# Reshaping a nanobody against a bacterial ArsR-type protein

Our target is a bacterial HTH arsR-type domain-containing protein: MRPLIHPAIDDVRPEAILHALSDPARAAIFARIMRAGCVEACSALAAVGDRVIPKSSLSNHFKILREAGLIRSERAGVEVRNHSRWDEIEARFPGLLPGIINAYAATPAGNADGIAALDDD

Our starting binder is a nanobody: QVQLQESGGGLVQPGGSLRLSCAASGDVFSIFVEGWYRQSPGKQRELVATIFGDYSMNHVYSVKGRFTISRENAKNAWYLQMNSLKPEDTGVYYCHAKSISFEESWGQGTQVTVSS

Modelled complex:
Amino acid sequence: MRPLIHPAIDDVRPEAILHALSDPARAAIFARIMRAGCVEACSALAAVGDRVIPKSSLSNHFKILREAGLIRSERAGVEVRNHSRWDEIEARFPGLLPGIINAYAATPAGNADGIAALDDD
Amino acid sequence: QVQLQESGGGLVQPGGSLRLSCAASGDVFSIFVEGWYRQSPGKQRELVATIFGDYSMNHVYSVKGRFTISRENAKNAWYLQMNSLKPEDTGVYYCHAKSISFEESWGQGTQVTVSS
Repeated sequence: MRPLIHPAIDDVRPEAILHALSDPARAAIFARIMRAGCVEACSALAAVGDRVIPKSSLSNHFKILREAGLIRSERAGVEVRNHSRWDEIEARFPGLLPGIINAYAATPAGNADGIAALDDD
Repeated sequence: QVQLQESGGGLVQPGGSLRLSCAASGDVFSIFVEGWYRQSPGKQRELVATIFGDYSMNHVYSVKGRFTISRENAKNAWYLQMNSLKPEDTGVYYCHAKSISFEESWGQGTQVTVSS
């Protein structure tokens, strides 16, 4: 059983937060953890629409979020439960998370336009 | 696919209040951003308020302190409480959702008219 590694709040680095949230899928996972105290088996996130996040990719997304200091993961029997560290990060870096999250919320998803731009050439 | 339906629009006097509702159905567990947009006459659609996870934000400065977005998880619904309405708030209001697959869903729109 591998230990779950979390930085102390004083060791949390802004570039690690920026890297962790640079992936829109990780940002969406973080949003779901914020909403409902999402456990490791946030499998509903992995089985949305026609897109499924592979379990190995999902595990890596949690690892990146955890090691950046954005979530705290705790073993509860065979499950790993994830909780947001929003309040700690906000106290350390006021406005950082709201800035990133508001940019995601304010930016139209480019899926329709992006799909058209990805035509074969 | 996520389907959205707004309700709660109407005609109201300046200073009055309305509560808009958005009901979501389909792949509702895929939604990670809930929102409200509005389109005033002769203007482009603008983002008014969002919820990301459990964090809510107003995106239009002039509505700060007057509009409140909220979510009711059990009903897969979110709301825009609009207080102290002004004539410049007149427009068509659309609920909006962004899914983890990066698809966006829109309601059909509900008219809000603030007029004496």

The site is largely helical. The target offers small alanines such as A27, A28 and A31, larger hydrophobic side chains at M34, W86 and I101, and a positive charge at R35. Numbering runs sequentially along each chain, without an antibody scheme. All structures and binding effects here are model predictions, so experiments might tell another story.

Each step makes replacements in the current lead, which at first is the starting nanobody.

## Step 1: F29V, S30L and M57I

Together, F29V, S30L and M57I are predicted to be tolerated, ranking about the same. In CDR1, V29 keeps contact with target A44, adds V48 and makes a backbone hydrogen bond to R32, while L30 extends to target V52. In CDR2, I57 still meets target N102. Binder F52 loses some packing, which may offset these gains. We keep the starting design.

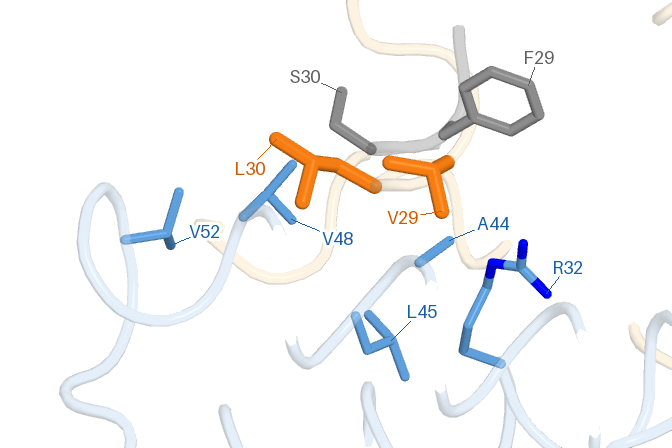
F29V and S30L near target R32, V48 and V52, with old side chains gray, new ones orange and target residues blue. These views use one predicted model apiece and draw its polar contacts as dashes; the description keeps to bonds found in a majority of the models.

## Step 2: F52R and K98D

With F52R and K98D, the nanobody is far less likely to bind, by the model. F52 in CDR2 lies against target A27, A31, M34 and I101, and K98 in CDR3 hydrogen-bonds to the backbone of target Y104 and T107. The variant cannot be placed reliably. Arginine probably suits that nonpolar patch poorly, and aspartate cannot donate lysine's hydrogen bonds.

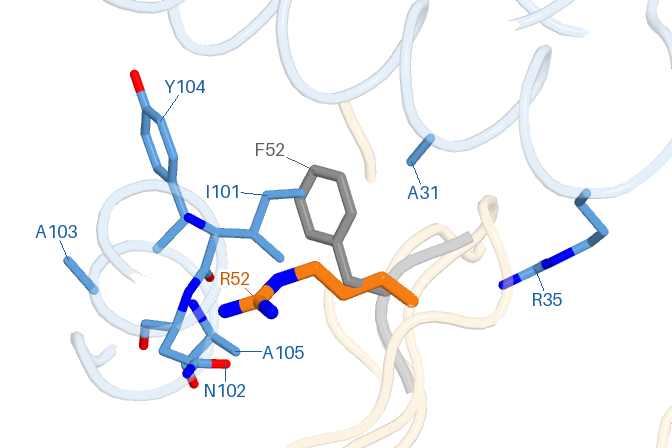
F52R laid onto the earlier pose, near target A31, R35 and I101.

## Step 3: S30F and E104H

The design with S30F and E104H ranks better and becomes the current lead. Binder F30 meets target V48, as serine did, but offers more nonpolar surface. In CDR3, position 104 trades target P108 and A109 for T107. The pose shifts: binder G53 and K98 lose their hydrogen bonds, while framework Y37 forms new ones to the backbone of target A105 and T107. Either replacement could be responsible.

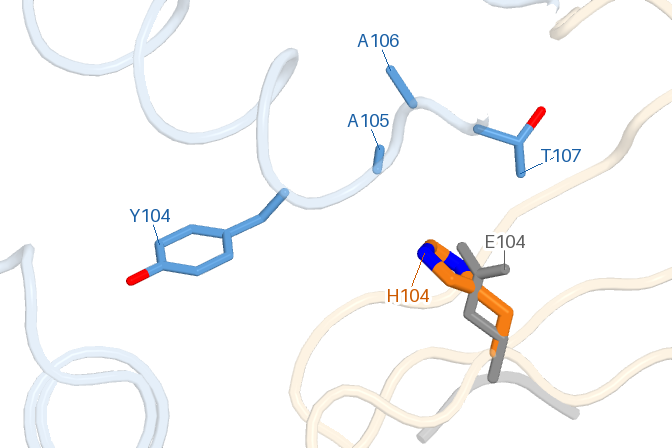
E104H near target A105 and T107, with the old binder laid onto the new pose.

## Step 4: F52E and D54N

F52E with D54N is predicted to be highly damaging, and no trustworthy pose emerges. In the current lead, binder F52 nestles among target A27, F30, A31, M34, W86 and I101, while binder D54 rests on M34. Burying a carboxylate at 52 is the likelier problem, although the asparagine is not tested separately.

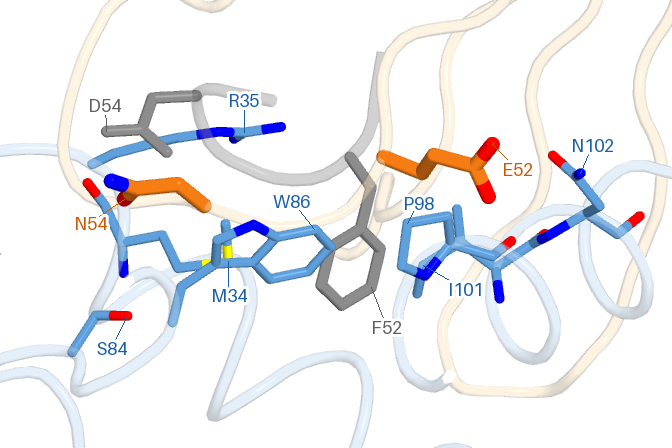
F52E and D54N laid onto the earlier pose, near target M34, W86 and I101.

## Step 5: D27N, F30R and F32M

Making D27N, F30R and F32M in CDR1 is predicted to diminish binding sharply. Position 27 loses its salt bridge to target R51, and the new arginine only grazes target V48. M32 keeps target A28 and gains a backbone hydrogen bond to R35, but gives up A27 and Y104. The pose moves, plausibly because charge pairing and packing go together.

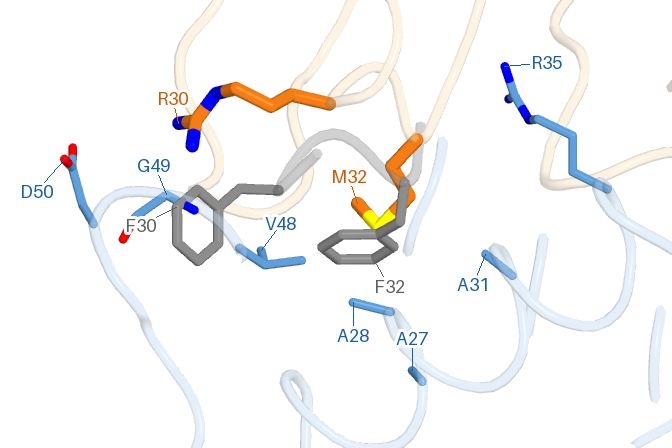
F32M and F30R beside target A28, R35 and V48.

## Step 6: F52L and Y55I

The pair F52L and Y55I ranks far worse, leaving the binder's position uncertain. It removes the ring in the target's hydrophobic patch and the CDR2 tyrosine lying on target W86 and P98. Both new residues are nonpolar, so hydrophobicity alone seems insufficient. Size or shape probably matters too.

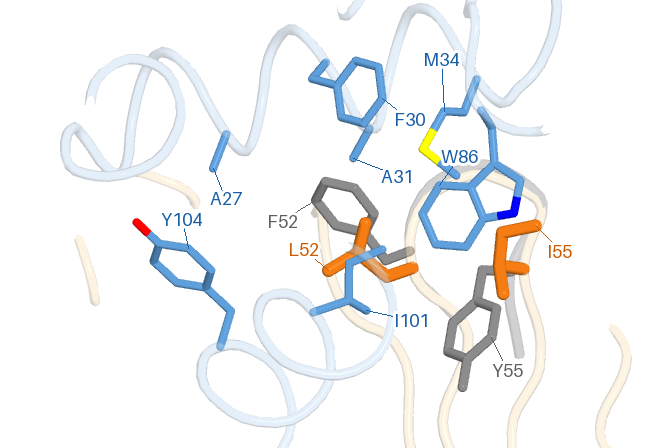
F52L and Y55I with target F30, M34, W86 and I101.

## Step 7: F29H and E34D

F29H and E34D make binding much less likely, by the model. H29 retains the backbone hydrogen bond to target R32 but loses phenylalanine's packing against R32, A44, L45 and V48. D34 still pairs with target R35, yet the pose shifts and binder Y37 loses its hydrogen bonds. The more polar ring, the shorter acid or both may be responsible.

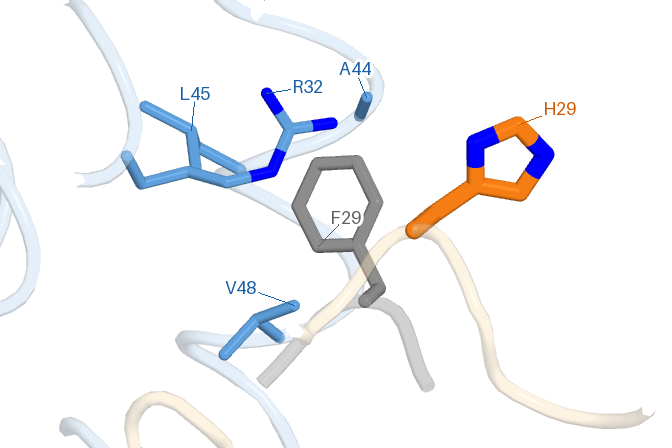
F29H beside target R32, A44, L45 and V48.

## Step 8: Y55P

On its own, Y55P is predicted to be severely damaging. The tyrosine contacts target W86 and P98, whereas the proline variant has no dependable pose. Proline restricts the backbone and removes an amide hydrogen, so it may distort CDR2, the loop that also presents F52.

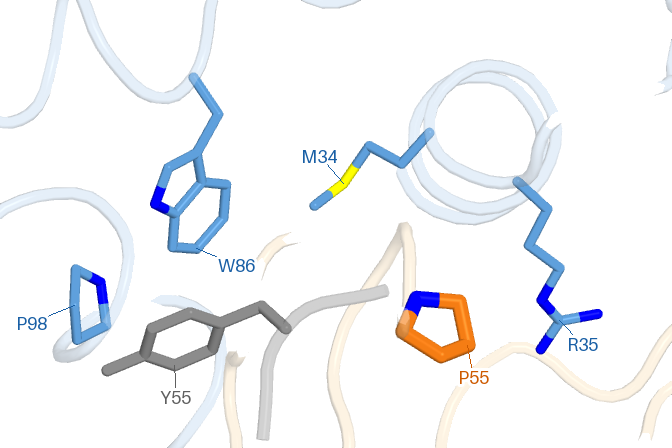
Y55P laid onto the earlier pose, near target W86 and P98.

## Step 9: F32E and H59R

With F32E and H59R, the design ranks far worse and cannot be positioned with confidence. In the current lead, binder F32 covers target A27, A28 and Y104, and H59 in CDR2 touches target N102. Glutamate seems a poor partner for alanine methyl groups, though the arginine may contribute too.

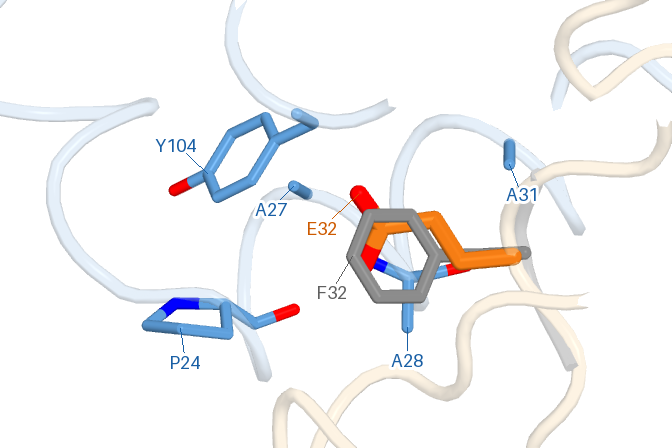
F32E laid onto the earlier pose, near target A27, A28 and Y104.

## Step 10: E34K

The single replacement E34K is predicted to diminish binding greatly. E34 in CDR1 forms a salt bridge with target R35, and lysine would turn that attraction into repulsion. That is a natural explanation, although we have no reliable variant structure to check it against.

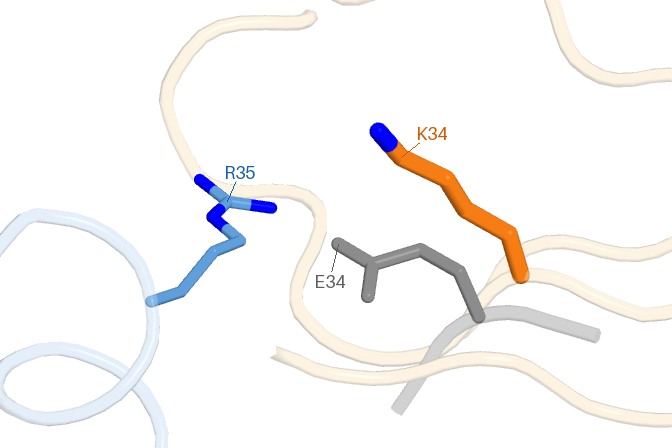
E34K and target R35.

## Step 11: Y55K

Y55K is predicted to boost binding, and we carry it forward. The lysine keeps contact with target W86, exchanges P98 for M34, and forms a salt bridge with D87. Lysine has a nonpolar stem and a charged tip, which appears to suit a place where hydrophobic surface borders an acid. By this prediction, position 55 does not need a ring.

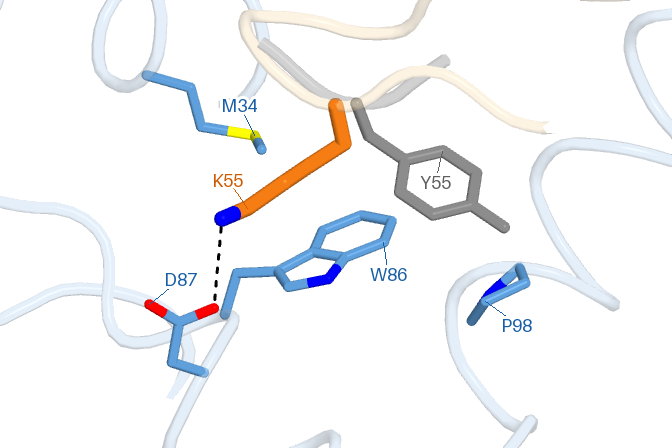
Y55K with target M34, W86, D87 and P98.

## Step 12: E34K and M57F

Combining E34K with M57F ranks far worse. This time we see K34 close to target R35, with like charges where the salt bridge was. Binder position 57 moves from target P98 and I101 to W86 and P98. Since E34K alone is predicted to be damaging, the charge reversal is the main suspect.

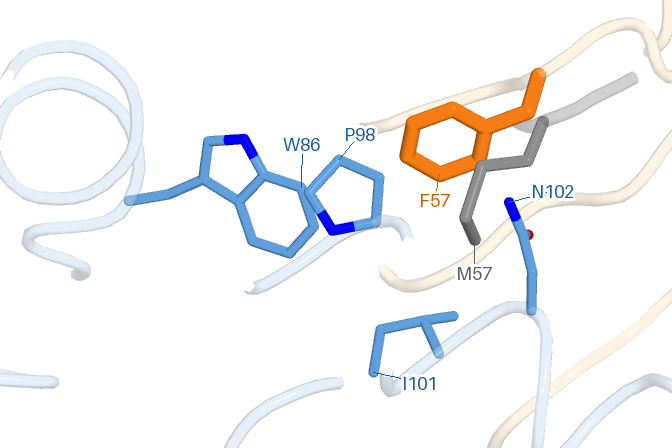
M57F near target W86, P98 and I101.

## Step 13: F30L

F30L is predicted to be tolerated, with essentially no change in rank. Binder F30 now rests on target V52, and leucine makes the same contact, suggesting that an aliphatic side chain serves as well here. The current lead keeps its phenylalanine.

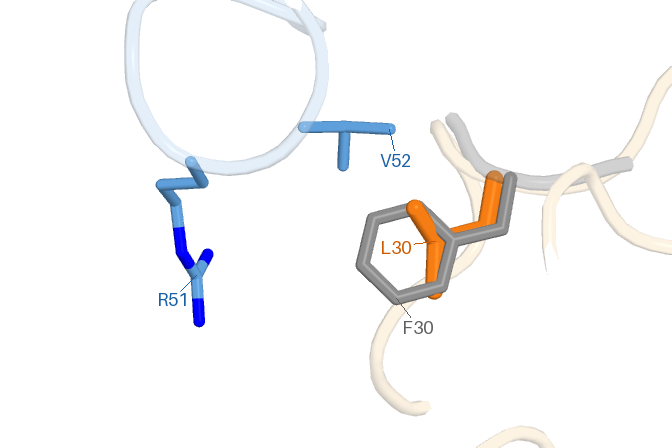
F30L beside target R51 and V52.

## Step 14: F29V, F32Q and G53N

After F29V, F32Q and G53N, the model finds binding far less likely and offers no convincing pose. In the current lead, binder F29 touches target V48 and R51, F32 spans target P24, A27, A28 and Y104, and G53 in CDR2 just brushes target A31, M34 and R35. Valine at 29 is tolerated in step 1's combination, which points tentatively to the other two replacements.

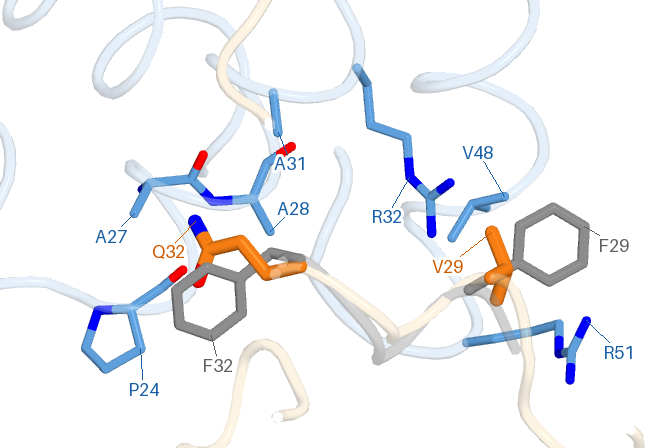
F32Q and F29V laid onto the earlier pose, near target P24, A28 and V48.

## Step 15: G53W and H104N

G53W plus H104N is predicted to be very damaging. The tryptophan packs against target A31, M34, R35 and I101, but the binder shifts and its F32 leaves target P24 and A27. N104 loses histidine's contact with target T107 and its hydrogen bond to the A106 backbone. New packing in one place may come at the cost of the surrounding fit.

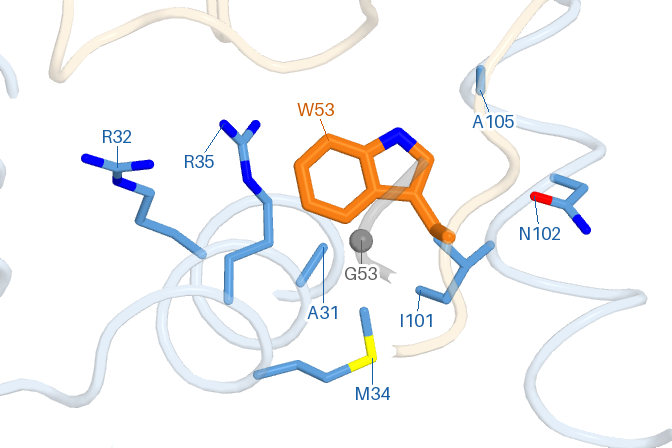
G53W near target A31, M34 and R35, with the old binder laid onto the new pose.

## Step 16: F32L and F52V

The variant carrying F32L and F52V ranks far worse. Of the two rings' broad contacts, the leucine keeps only target A28 and the valine only target I101, and the pose changes. Smaller hydrophobic residues apparently cannot cover this surface, though we cannot divide the loss between them.

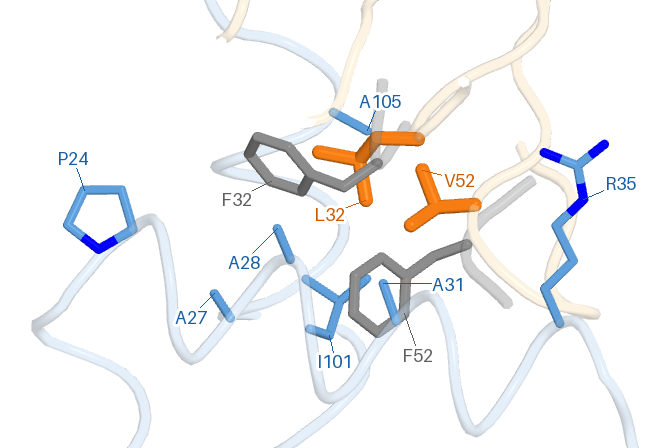
F52V and F32L with target A27, A28, A31 and I101.

## Step 17: V33I, M57F and F102G

Together, V33I, M57F and F102G are predicted to be advantageous, and all three enter the current lead. In CDR1, I33 keeps target A105 and swaps I101 for Y104. F57 keeps target P98 and swaps I101 for W86. In CDR3, G102 gives up target P24, while binder K98 regains its hydrogen bond to the target Y104 backbone.

Better packing may explain the gain, but no replacement is isolated. M57F's presence here does strengthen the case against E34K in step 12.

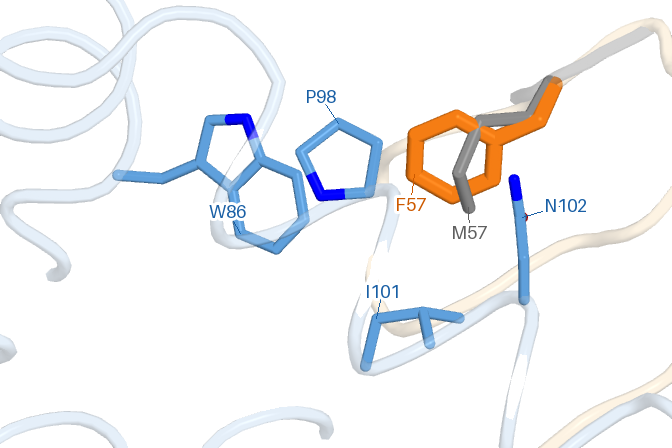
M57F beside target W86, P98, I101 and N102.

## Step 18: F32W, G53V and K55M

F32W, G53V and K55M are predicted to diminish binding strongly, and the pose is unresolved. Tryptophan may be too large for F32's place against target A27 and A28, and valine may crowd the helix that G53 skims. Methionine cannot keep the salt bridge to target D87. Any of these could matter.

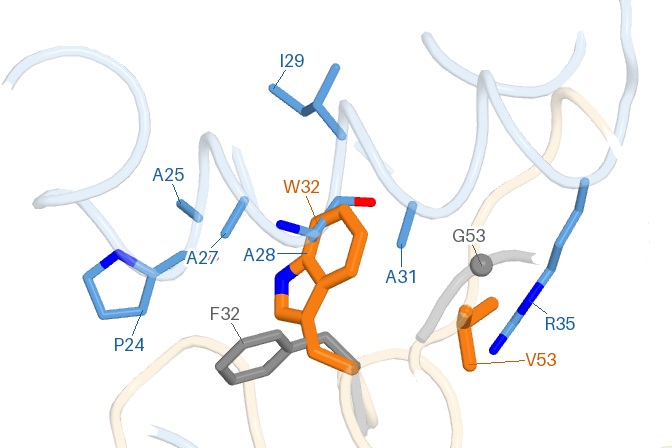
F32W and G53V laid onto the earlier pose, near target A27, A28, A31 and R35.

## Step 19: D54G

D54G ranks worse, so the aspartate stays. Glycine loses the contact with target M34, and binder K98 loses its hydrogen bond to target Y104. The aspartate has no salt bridge to the target, so its value may lie in packing or in keeping CDR2 less flexible.

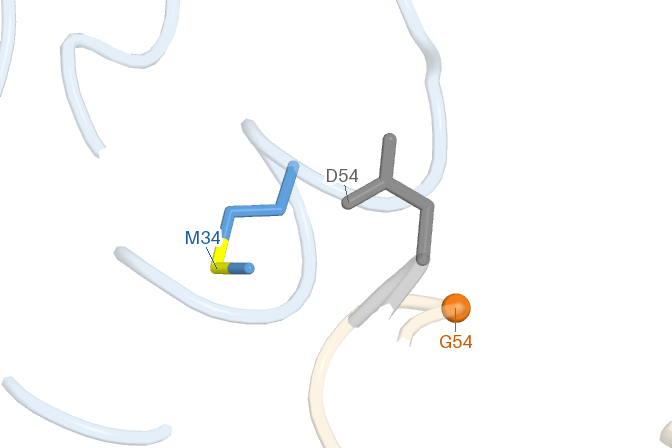
D54G beside target M34.

## The design with S30F, V33I, Y55K, M57F, F102G and E104H

The best design overall combines steps 3, 11 and 17: QVQLQESGGGLVQPGGSLRLSCAASGDVFFIFIEGWYRQSPGKQRELVATIFGDKSFNHVYSVKGRFTISRENAKNAWYLQMNSLKPEDTGVYYCHAKSISGEHSWGQGTQVTVSS

It ranks far better than the start, and its interface is predicted with confidence.

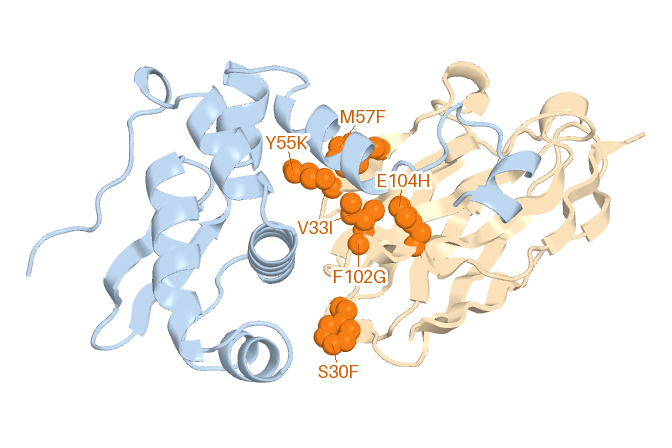
The final complex, with the target pale blue, the binder pale orange and side chains that differ from the start as orange spheres.

So what does this target want from a binder? The predictions favor phenylalanines at binder positions 32 and 52, the first over target P24, A27, A28 and Y104, the second in the patch around target M34, W86 and I101. They also favor matched charges, with binder E34 facing target R35 and binder K55 reaching target D87.

Around that core, they favor hydrophobic side chains at binder 29, 30, 33 and 57, with leucine or phenylalanine serving at 30, and they favor keeping G53 and D54. Binder Y37 and K98 supply hydrogen bonds to the target backbone, and H104 rests on target T107.

They argue most directly against lysine at binder 34, proline at 55 and glycine at 54. From combined replacements, and so less certainly, they also discourage charged, polar or differently sized residues at 32 and 52, and added bulk at 53.